The target was the alpha-ketoglutarate-dependent dioxygenase AlkB from Gammaproteobacteria.

Target sequence: MDQSGLFDLNSQPDQGETLQLGDAALVDFPTAFDRETSQALFDRLYQDIPWRQESLWIGGKRREVPRLQCWMGDAASLYSYSGMRLQPVAWHSTVLEIRRRAEELSQCSFNSVLLNLYRDGLDSVAWHADDEAELGDDPVIASVSLGADRPFQLKSRHSQPPEKHQIWLKNGSILVMGKGIQNRWLHQLPKVKSLKEARINLTFRQVQKLNAQA

Starting minibinder: EFEEFNFFFTGNEEFREFFKRRYREFLDILDDAEDEEEAEELFKEFIEYLREEAEEFGDLSEKGQEAFDKYEPELKEDFKEYLKDRREEKNQ

The predicted pose of the binder on its target:
């Protein structure tokens, strides 16, 4: 009997690890991509994605948000909302490969992705939910992680004291955030001062089609 | 919290979504503030930035300015609660 192979979940499809959060769930697939594949995907996206850093002019200074981003997706998904001011970037072939895996594990279809590059542990994202109007009432999100492992924190939106959880998003993992998560929970990626390595996140969504305008 | 903020302006969903996005980015930038005095000054400057951007969205009605003036005190209270929660998280 193989001491490691008989129960090696890394060699088996898709036995996600569930964290139940009230009547909603997170399902983490920590070996969705093996290490060699994850490194190749990271390297390709790091080089190929047209990363941009958003900034605000506040107090007479340009203040940059602490990460780089790229929004990618189907060309028709947001045409009529000029408030976005941007059209999504056309799909990169590597991102489509990653989407196929995310769709397989989540059993959902996705037509849009937000890519985030955290260059080191000083890059972060503050507490938020993925609750943009175009995502509809109760979105399912698939969150892919490549590169450095990072802590990922959740807190409940409407309870006192808030219920809190932390998980580690590992290189090559896919976290499926099920229905109810964005409506009841906030999440963040806190700074890690000592971390020097980069992380790429791909957050897959289904953007709902806009109603026709007369 | 953010839901109340969504309806300050005259039903303009484009501006509402723009605001949600910028407020998230503001909160990201706020993480670099050294103390609460700096954070409060950044908040005042962010509010001024929003007023300027609302004008650039066109079709901003007079009611949008009145709504902003009416809800700015509530925004400040929500922001102070955010700072309190952040302070408690850092102490854990």
């Amino acid at each position: 009997m193989d001491q490691s192979g008989l129960f090696d979940l890394n060699s088996q499809p898709d036995q996600g690890e569930t964290l139940q959060l009230g009547d909603a769930a997170l399902v983490d697939f920590p070996t969705a991509f093996d290490r060699e594949t994850s490194q190749a995907l990271f390297d390709r996206l790091y080089q190929d994605i047209p990363w941009r850093q958003e900034s605000l002019w506040i107090g007479g200074k340009r203040r940059e948000v602490p990460r780089l981003q790229c929004w990618m997706g189907d060309a028709a998904s947001l045409y009529s909302y000029s408030g976005m001011r941007l059209q999504p970037v056309a799909w990169h072939s590597t991102v489509l490969e990653i989407r196929r895996r995310a769709e397989e594990l989540s059993q959902c279809s996705f037509n849009s992705v937000l890519l985030n590059l955290y260059r080191d542990g000083l890059d972060s994202v503050a507490w938020h939910a993925d609750d943009e109007a175009e995502l509809g009432d109760d979105p399912v999100i698939a969150s892919v992680s490549l590169g450095a492992d990072r802590p990922f924190q959740l807190k409940s939106r409407h309870s006192q004291p808030p219920e809190k959880h932390q998980i580690w998003l590992k290189n090559g993992s896919i976290l499926v955030m099920g229905k109810g998560i964005q409506n009841r929970w906030l999440h963040q990626l806190p700074k890690v001062k000592s971390l020097k390595e980069a992380r790429i996140n791909l957050t897959f969504r289904q953007v709902q089609k806009l109603n026709a305008q007369a | 919290e953010f839901e109340e903020f969504n309806f300050f302006f005259t039903g303009n969903e484009e501006f509402r979504e723009f605001f949600k996005r910028r407020y998230r980015e503001f909160l990201d930038i706020l993480d670099d503030a050294e103390d609460e005095e700096e954070a409060e000054e950044l908040f005042k400057e962010f509010i001024e930035y929003l007023r300027e951007e609302a004008e650039e969205f066109g079709d901003l009605s007079e009611k949008g300015q009145e709504a902003f003036d009416k809800y700015e005190p509530e925004l400040k209270e929500d922001f102070k609660e955010y700072l309190k929660d952040r302070r408690e998280e850092k102490n854990q």

All structures and binding effects described here were computed, and experiments might show something different.

## Design 1: R21Y, I29E, Y49M

With the starting binder as the template, R21Y, I29E and Y49M gave a design predicted to bind far worse. The binder's Ile29 and Tyr49 had both rested against target Leu56, while its Arg21 only grazed the target. A charge beside that leucine may have been costly, but no reliable complex emerged to explain the loss.

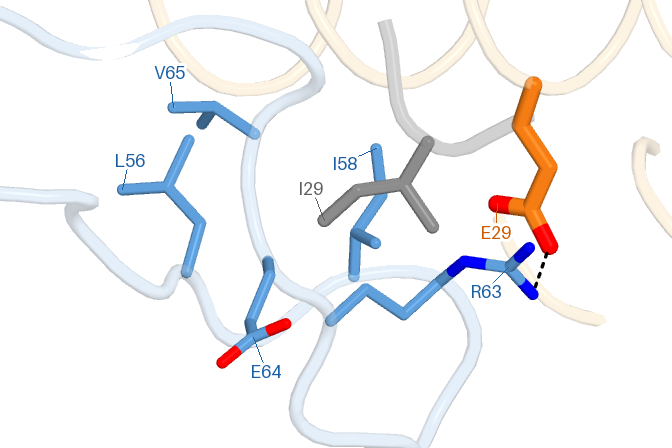
I29E is shown with the old side chain in gray, the new one in orange, and target residues including Leu56, Arg63 and Val65 in blue. Dashes in these pictures mark polar contacts in a single prediction; the description keeps to bonds found in a majority of the models.

## Design 2: E14Y, E17S, E89H

Combining E14Y, E17S and E89H left predicted binding about the same. The new Tyr14 packed against target Met84, while binder positions 17 and 89 gave up hydrogen bonds to the target's Ala133 backbone and Trp127, respectively. Gains and losses may have balanced, or each may have mattered little.

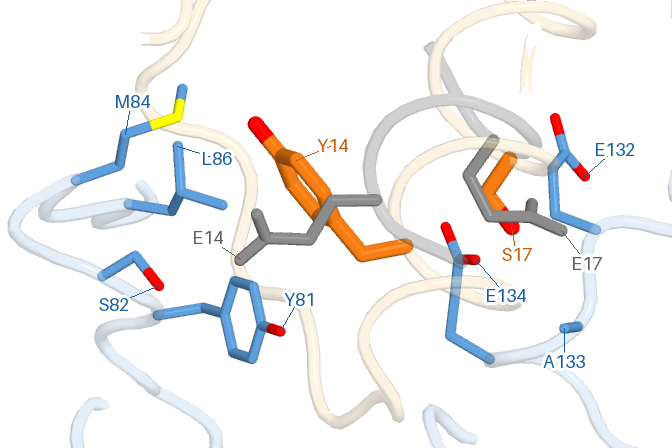
E17S and E14Y are shown near target Tyr81, Met84, Ala133 and Glu134.

## Design 3: K20Q, I29M, E89D

The design carrying K20Q, I29M and E89D was predicted to bind more weakly. Binder position 20 lost its salt bridge and backbone hydrogen bond with target Asp131, and position 29 no longer reached target Val65. New salt bridges, including those from binder Asp89 to target Lys155 and Lys164, apparently did not compensate, though no single mutation could be blamed.

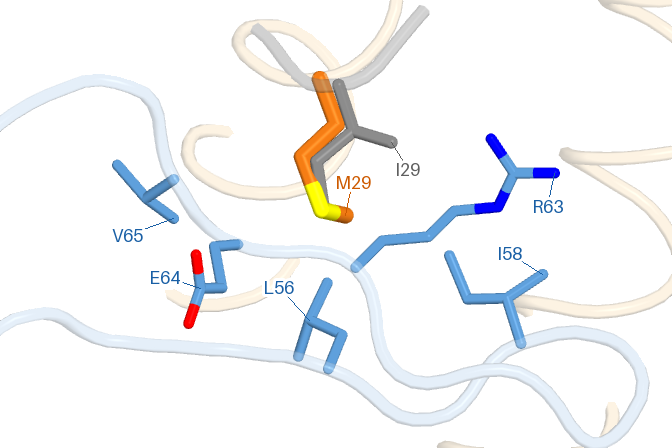
I29M is shown beside target Leu56, Arg63 and Val65.

## Design 4: E17I

With E17I alone, the binder was predicted to bind about as well as the template. Its Glu17 had hydrogen-bonded to the backbone of target Ala133 but lay near the target's negatively charged Glu134. Isoleucine made only glancing contact, so relief from repulsion perhaps offset the lost bond.

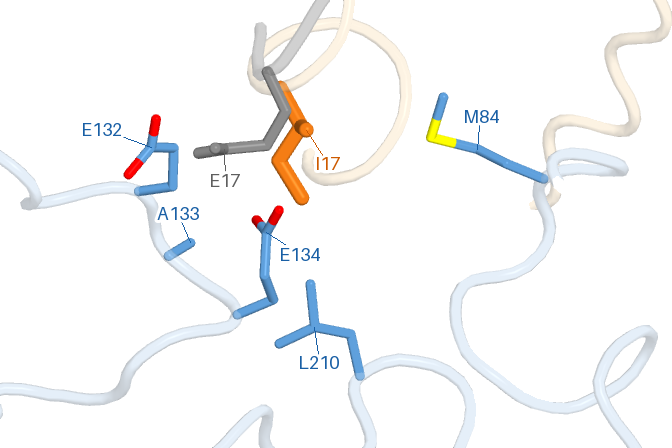
E17I is shown near target Ala133, Glu134 and Leu210.

## Design 5: D28S

D28S made little difference to predicted binding. Serine replaced the aspartate's salt bridge to target Arg67 with a hydrogen bond and kept the bond to the target's Ala126 backbone. Binder Glu25 took over the pairing with that arginine, which may have made the charge at position 28 dispensable.

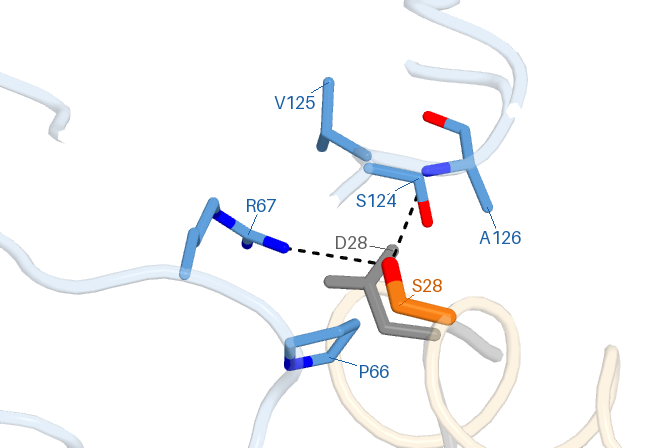
D28S is shown with target Pro66, Arg67 and Ala126.

## Design 6: E13I, D28I, E45F

Together, E13I, D28I and E45F yielded a design predicted to bind worse. Binder position 13 remained marginal, and position 45 lost its hydrogen bond to the backbone of target Gly59. The new Ile28 packed against the target's loops but, unlike aspartate or serine, could not bond to Arg67 or Ala126 there. Leaving these polar groups unpartnered was a plausible cost, although the mutations were not separated.

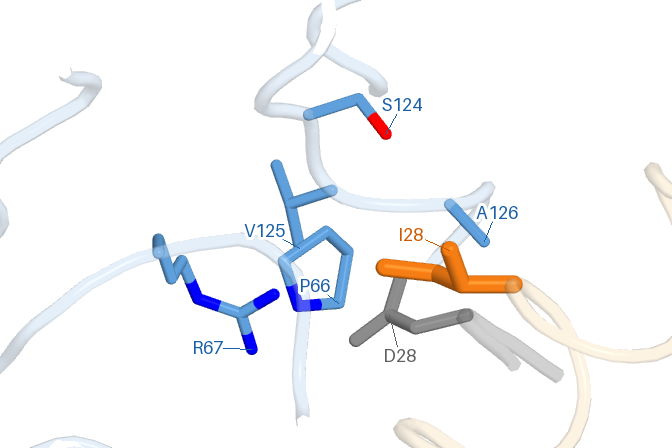
D28I is shown with target Pro66, Arg67, Val125 and Ala126.

## Design 7: I29Q

The I29Q design was predicted to bind more weakly. Isoleucine had nestled against target Leu56, Arg63 and Val65, whereas glutamine kept only the arginine contact and added a hydrogen bond to the target's Glu64 backbone. This suggested that the patch valued hydrophobic packing above an extra polar bond.

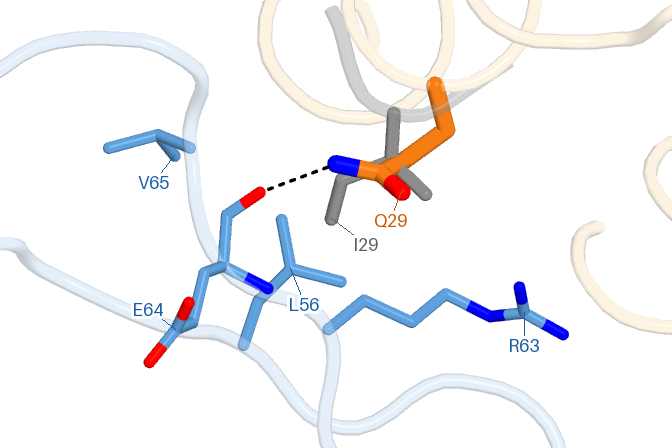
I29Q is shown beside target Leu56, Arg63, Glu64 and Val65.

## Design 8: E13Y, R24Y, I29K

With E13Y, R24Y and I29K, the binder was predicted to bind far more weakly. It could not be placed reliably, so only the old contacts offered clues. Binder Arg24 had formed salt bridges with target Asp131 and Glu132, which tyrosine could not reproduce, and I29K brought a charge to a largely hydrophobic patch. Either could have contributed.

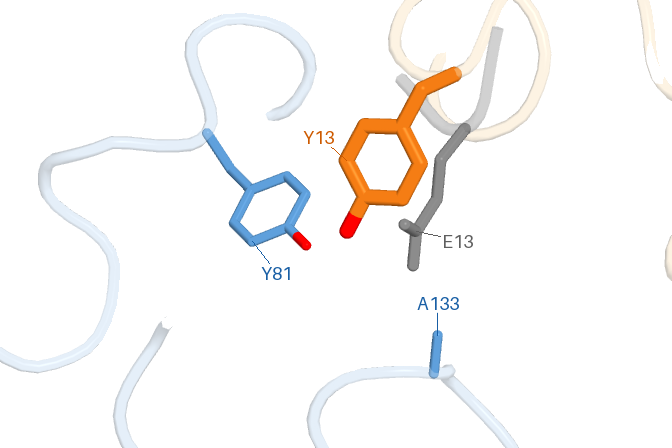
E13Y is shown near target Tyr81 and Ala133, with the variant laid onto the template's pose.

## Design 9: D31Q

The D31Q design was predicted to bind better, and it became the template. Aspartate had lain against target Lys191, while glutamine hydrogen-bonded to target Ser124 and packed against nearby Ala126. The longer, neutral side chain probably suited this loop better. As the binder shifted, its Glu89 lost the hydrogen bond to target Trp127, which therefore seemed expendable.

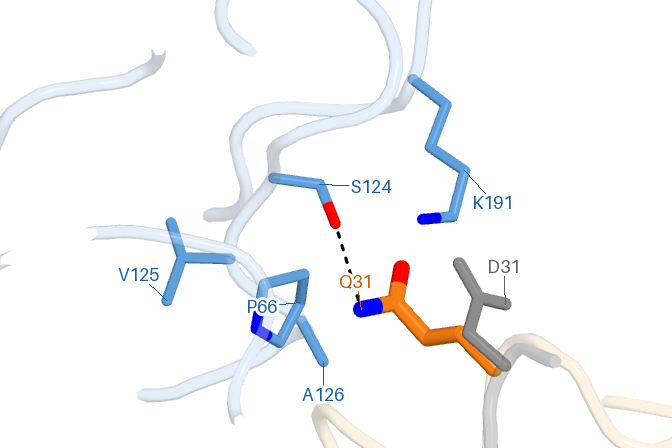
D31Q is shown with target Ser124, Ala126 and Lys191.

## Design 10: F9N, R24K, E25F

Adding F9N, R24K and E25F gave a design predicted to bind more tightly, and all three were carried forward. Binder position 9 had no lasting contact before or after, and the new Lys24 preserved the salt bridges to target Asp131 and Glu132. Binder Glu25 had sat close to the like charge of target Glu54, whereas phenylalanine packed against that residue and the target's Leu56 and Val65.

Replacing repulsion with a nonpolar surface was a likely explanation, but E25F was not tested alone. The shifted pose also paired binder Arg21 with target Glu134.

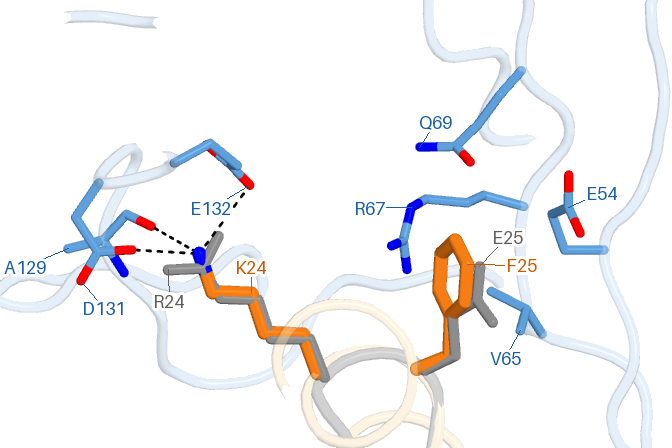
R24K and E25F are shown with target Glu54, Val65, Asp131 and Glu132.

## Design 11: E4P

E4P left predicted binding essentially unchanged and was not kept. Neither glutamate nor proline made steady contact with the target. Proline often disrupts helices, but was perhaps tolerated this close to the binder's N-terminus.

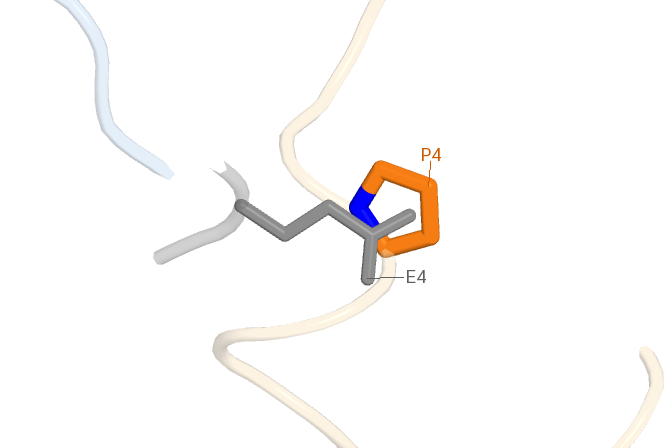
E4P is shown with the old binder laid onto the new pose and no target residue close enough to draw.

## Design 12: E17I

On the updated template, E17I was again predicted to bind about equally well and was set aside. Isoleucine now packed against target Ala133 and Leu210, but the glutamate's hydrogen bond disappeared, as did the bonds from binder Lys20 to target Asp131. New packing and reduced repulsion may have just covered these losses.

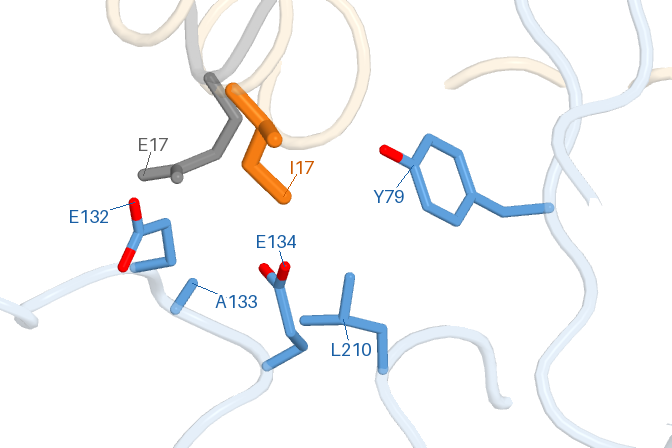
E17I is shown near target Glu132, Ala133, Glu134 and Leu210.

## Design 13: G11M, E13Q, F57A

The design with G11M, E13Q and F57A was predicted to bind better and became the template. In the binder, Met11 made no steady contact, Gln13 only brushed target Ala133, and position 57 lost its packing against target Tyr81. These local changes did not explain the gain. It may have come from the shifted pose, which brought binder Glu14, Asp28 and Leu60 against target Ser80, Val125 and Ser82, respectively.

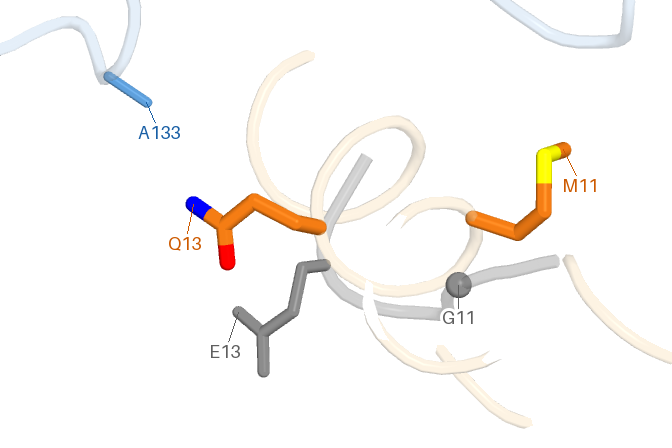
G11M and E13Q are shown with target Ala133.

## Design 14: F15L

After F15L, the binder was predicted to bind worse, and the template stood. Leucine gained a contact with target Tyr81 where phenylalanine had made no steady one, but binder Leu60 left target Ser82. The larger ring may have supported the interface indirectly, by shaping the binder.

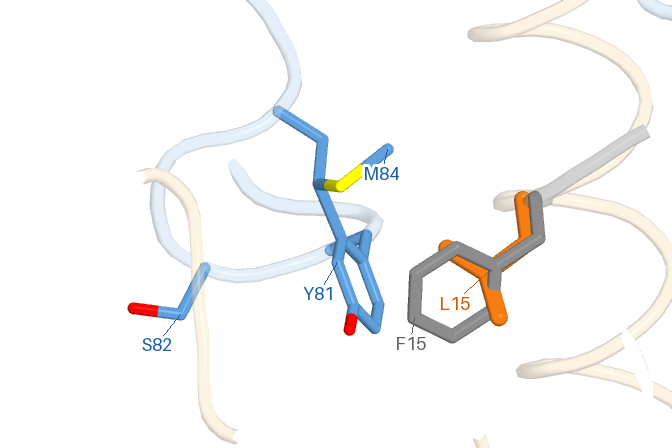
F15L is shown near target Tyr81, Ser82 and Met84.

## Design 15: F46V

The F46V design was predicted to bind far more weakly. From the binder's second helix, Phe46 had packed against Leu56 and Ile58 on a target strand. Valine, though also hydrophobic, was apparently too short to reach them. Contacts with target Ser80, Ser82 and Val125 vanished too, suggesting that the ring helped seat the wider interface.

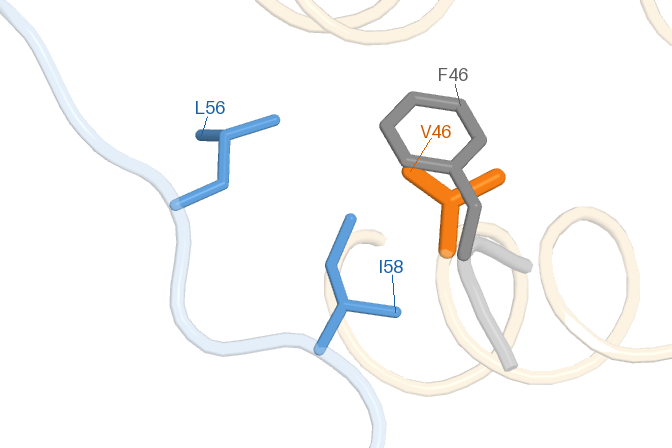
F46V is shown beside target Leu56 and Ile58.

## What the predictions favored

Design 13 was the best overall and was predicted to bind far better than the starting binder. It carried F9N, G11M, E13Q, R24K, E25F, D31Q and F57A.

Final sequence: EFEEFNFFNTMNQEFREFFKRRYKFFLDILQDAEDEEEAEELFKEFIEYLREEAEEAGDLSEKGQEAFDKYEPELKEDFKEYLKDRREEKNQ

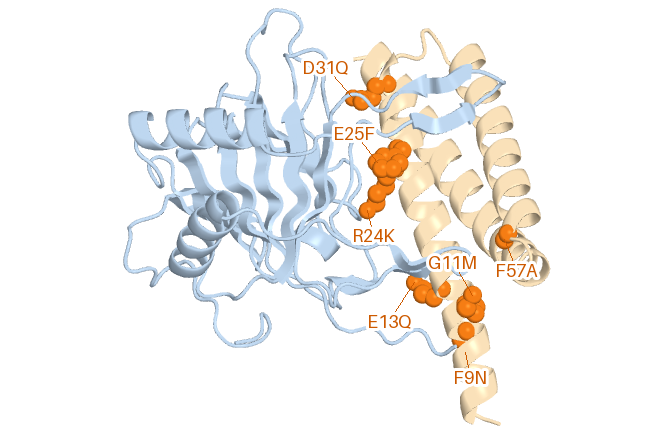
The final complex is shown with the target in pale blue, the binder in pale orange and the mutated side chains as orange spheres.

The predictions favored bulky hydrophobic side chains over the target's Leu56, Ile58 and Val65, supplied by binder Phe25, Phe26, Ile29, Phe46 and Tyr49. The clearest evidence came from positions 29 and 46, where single mutations weakened predicted binding.

The target's loops called for polar partners. The best design kept positive charges at binder positions 20 and 24, facing target Asp131 and Glu132, with either arginine or lysine appearing to serve at 24. Binder position 28 accepted aspartate or serine for bonding to target Arg67 and Ala126, and position 31 did better with a glutamine that reached target Ser124.

The predictions argued against shrinking binder Phe46 or Phe15, or making position 29 polar. Less directly, combined mutations warned against removing the positive charges at 20 and 24, making 28 hydrophobic, or leaving an acid at 25 beside target Glu54.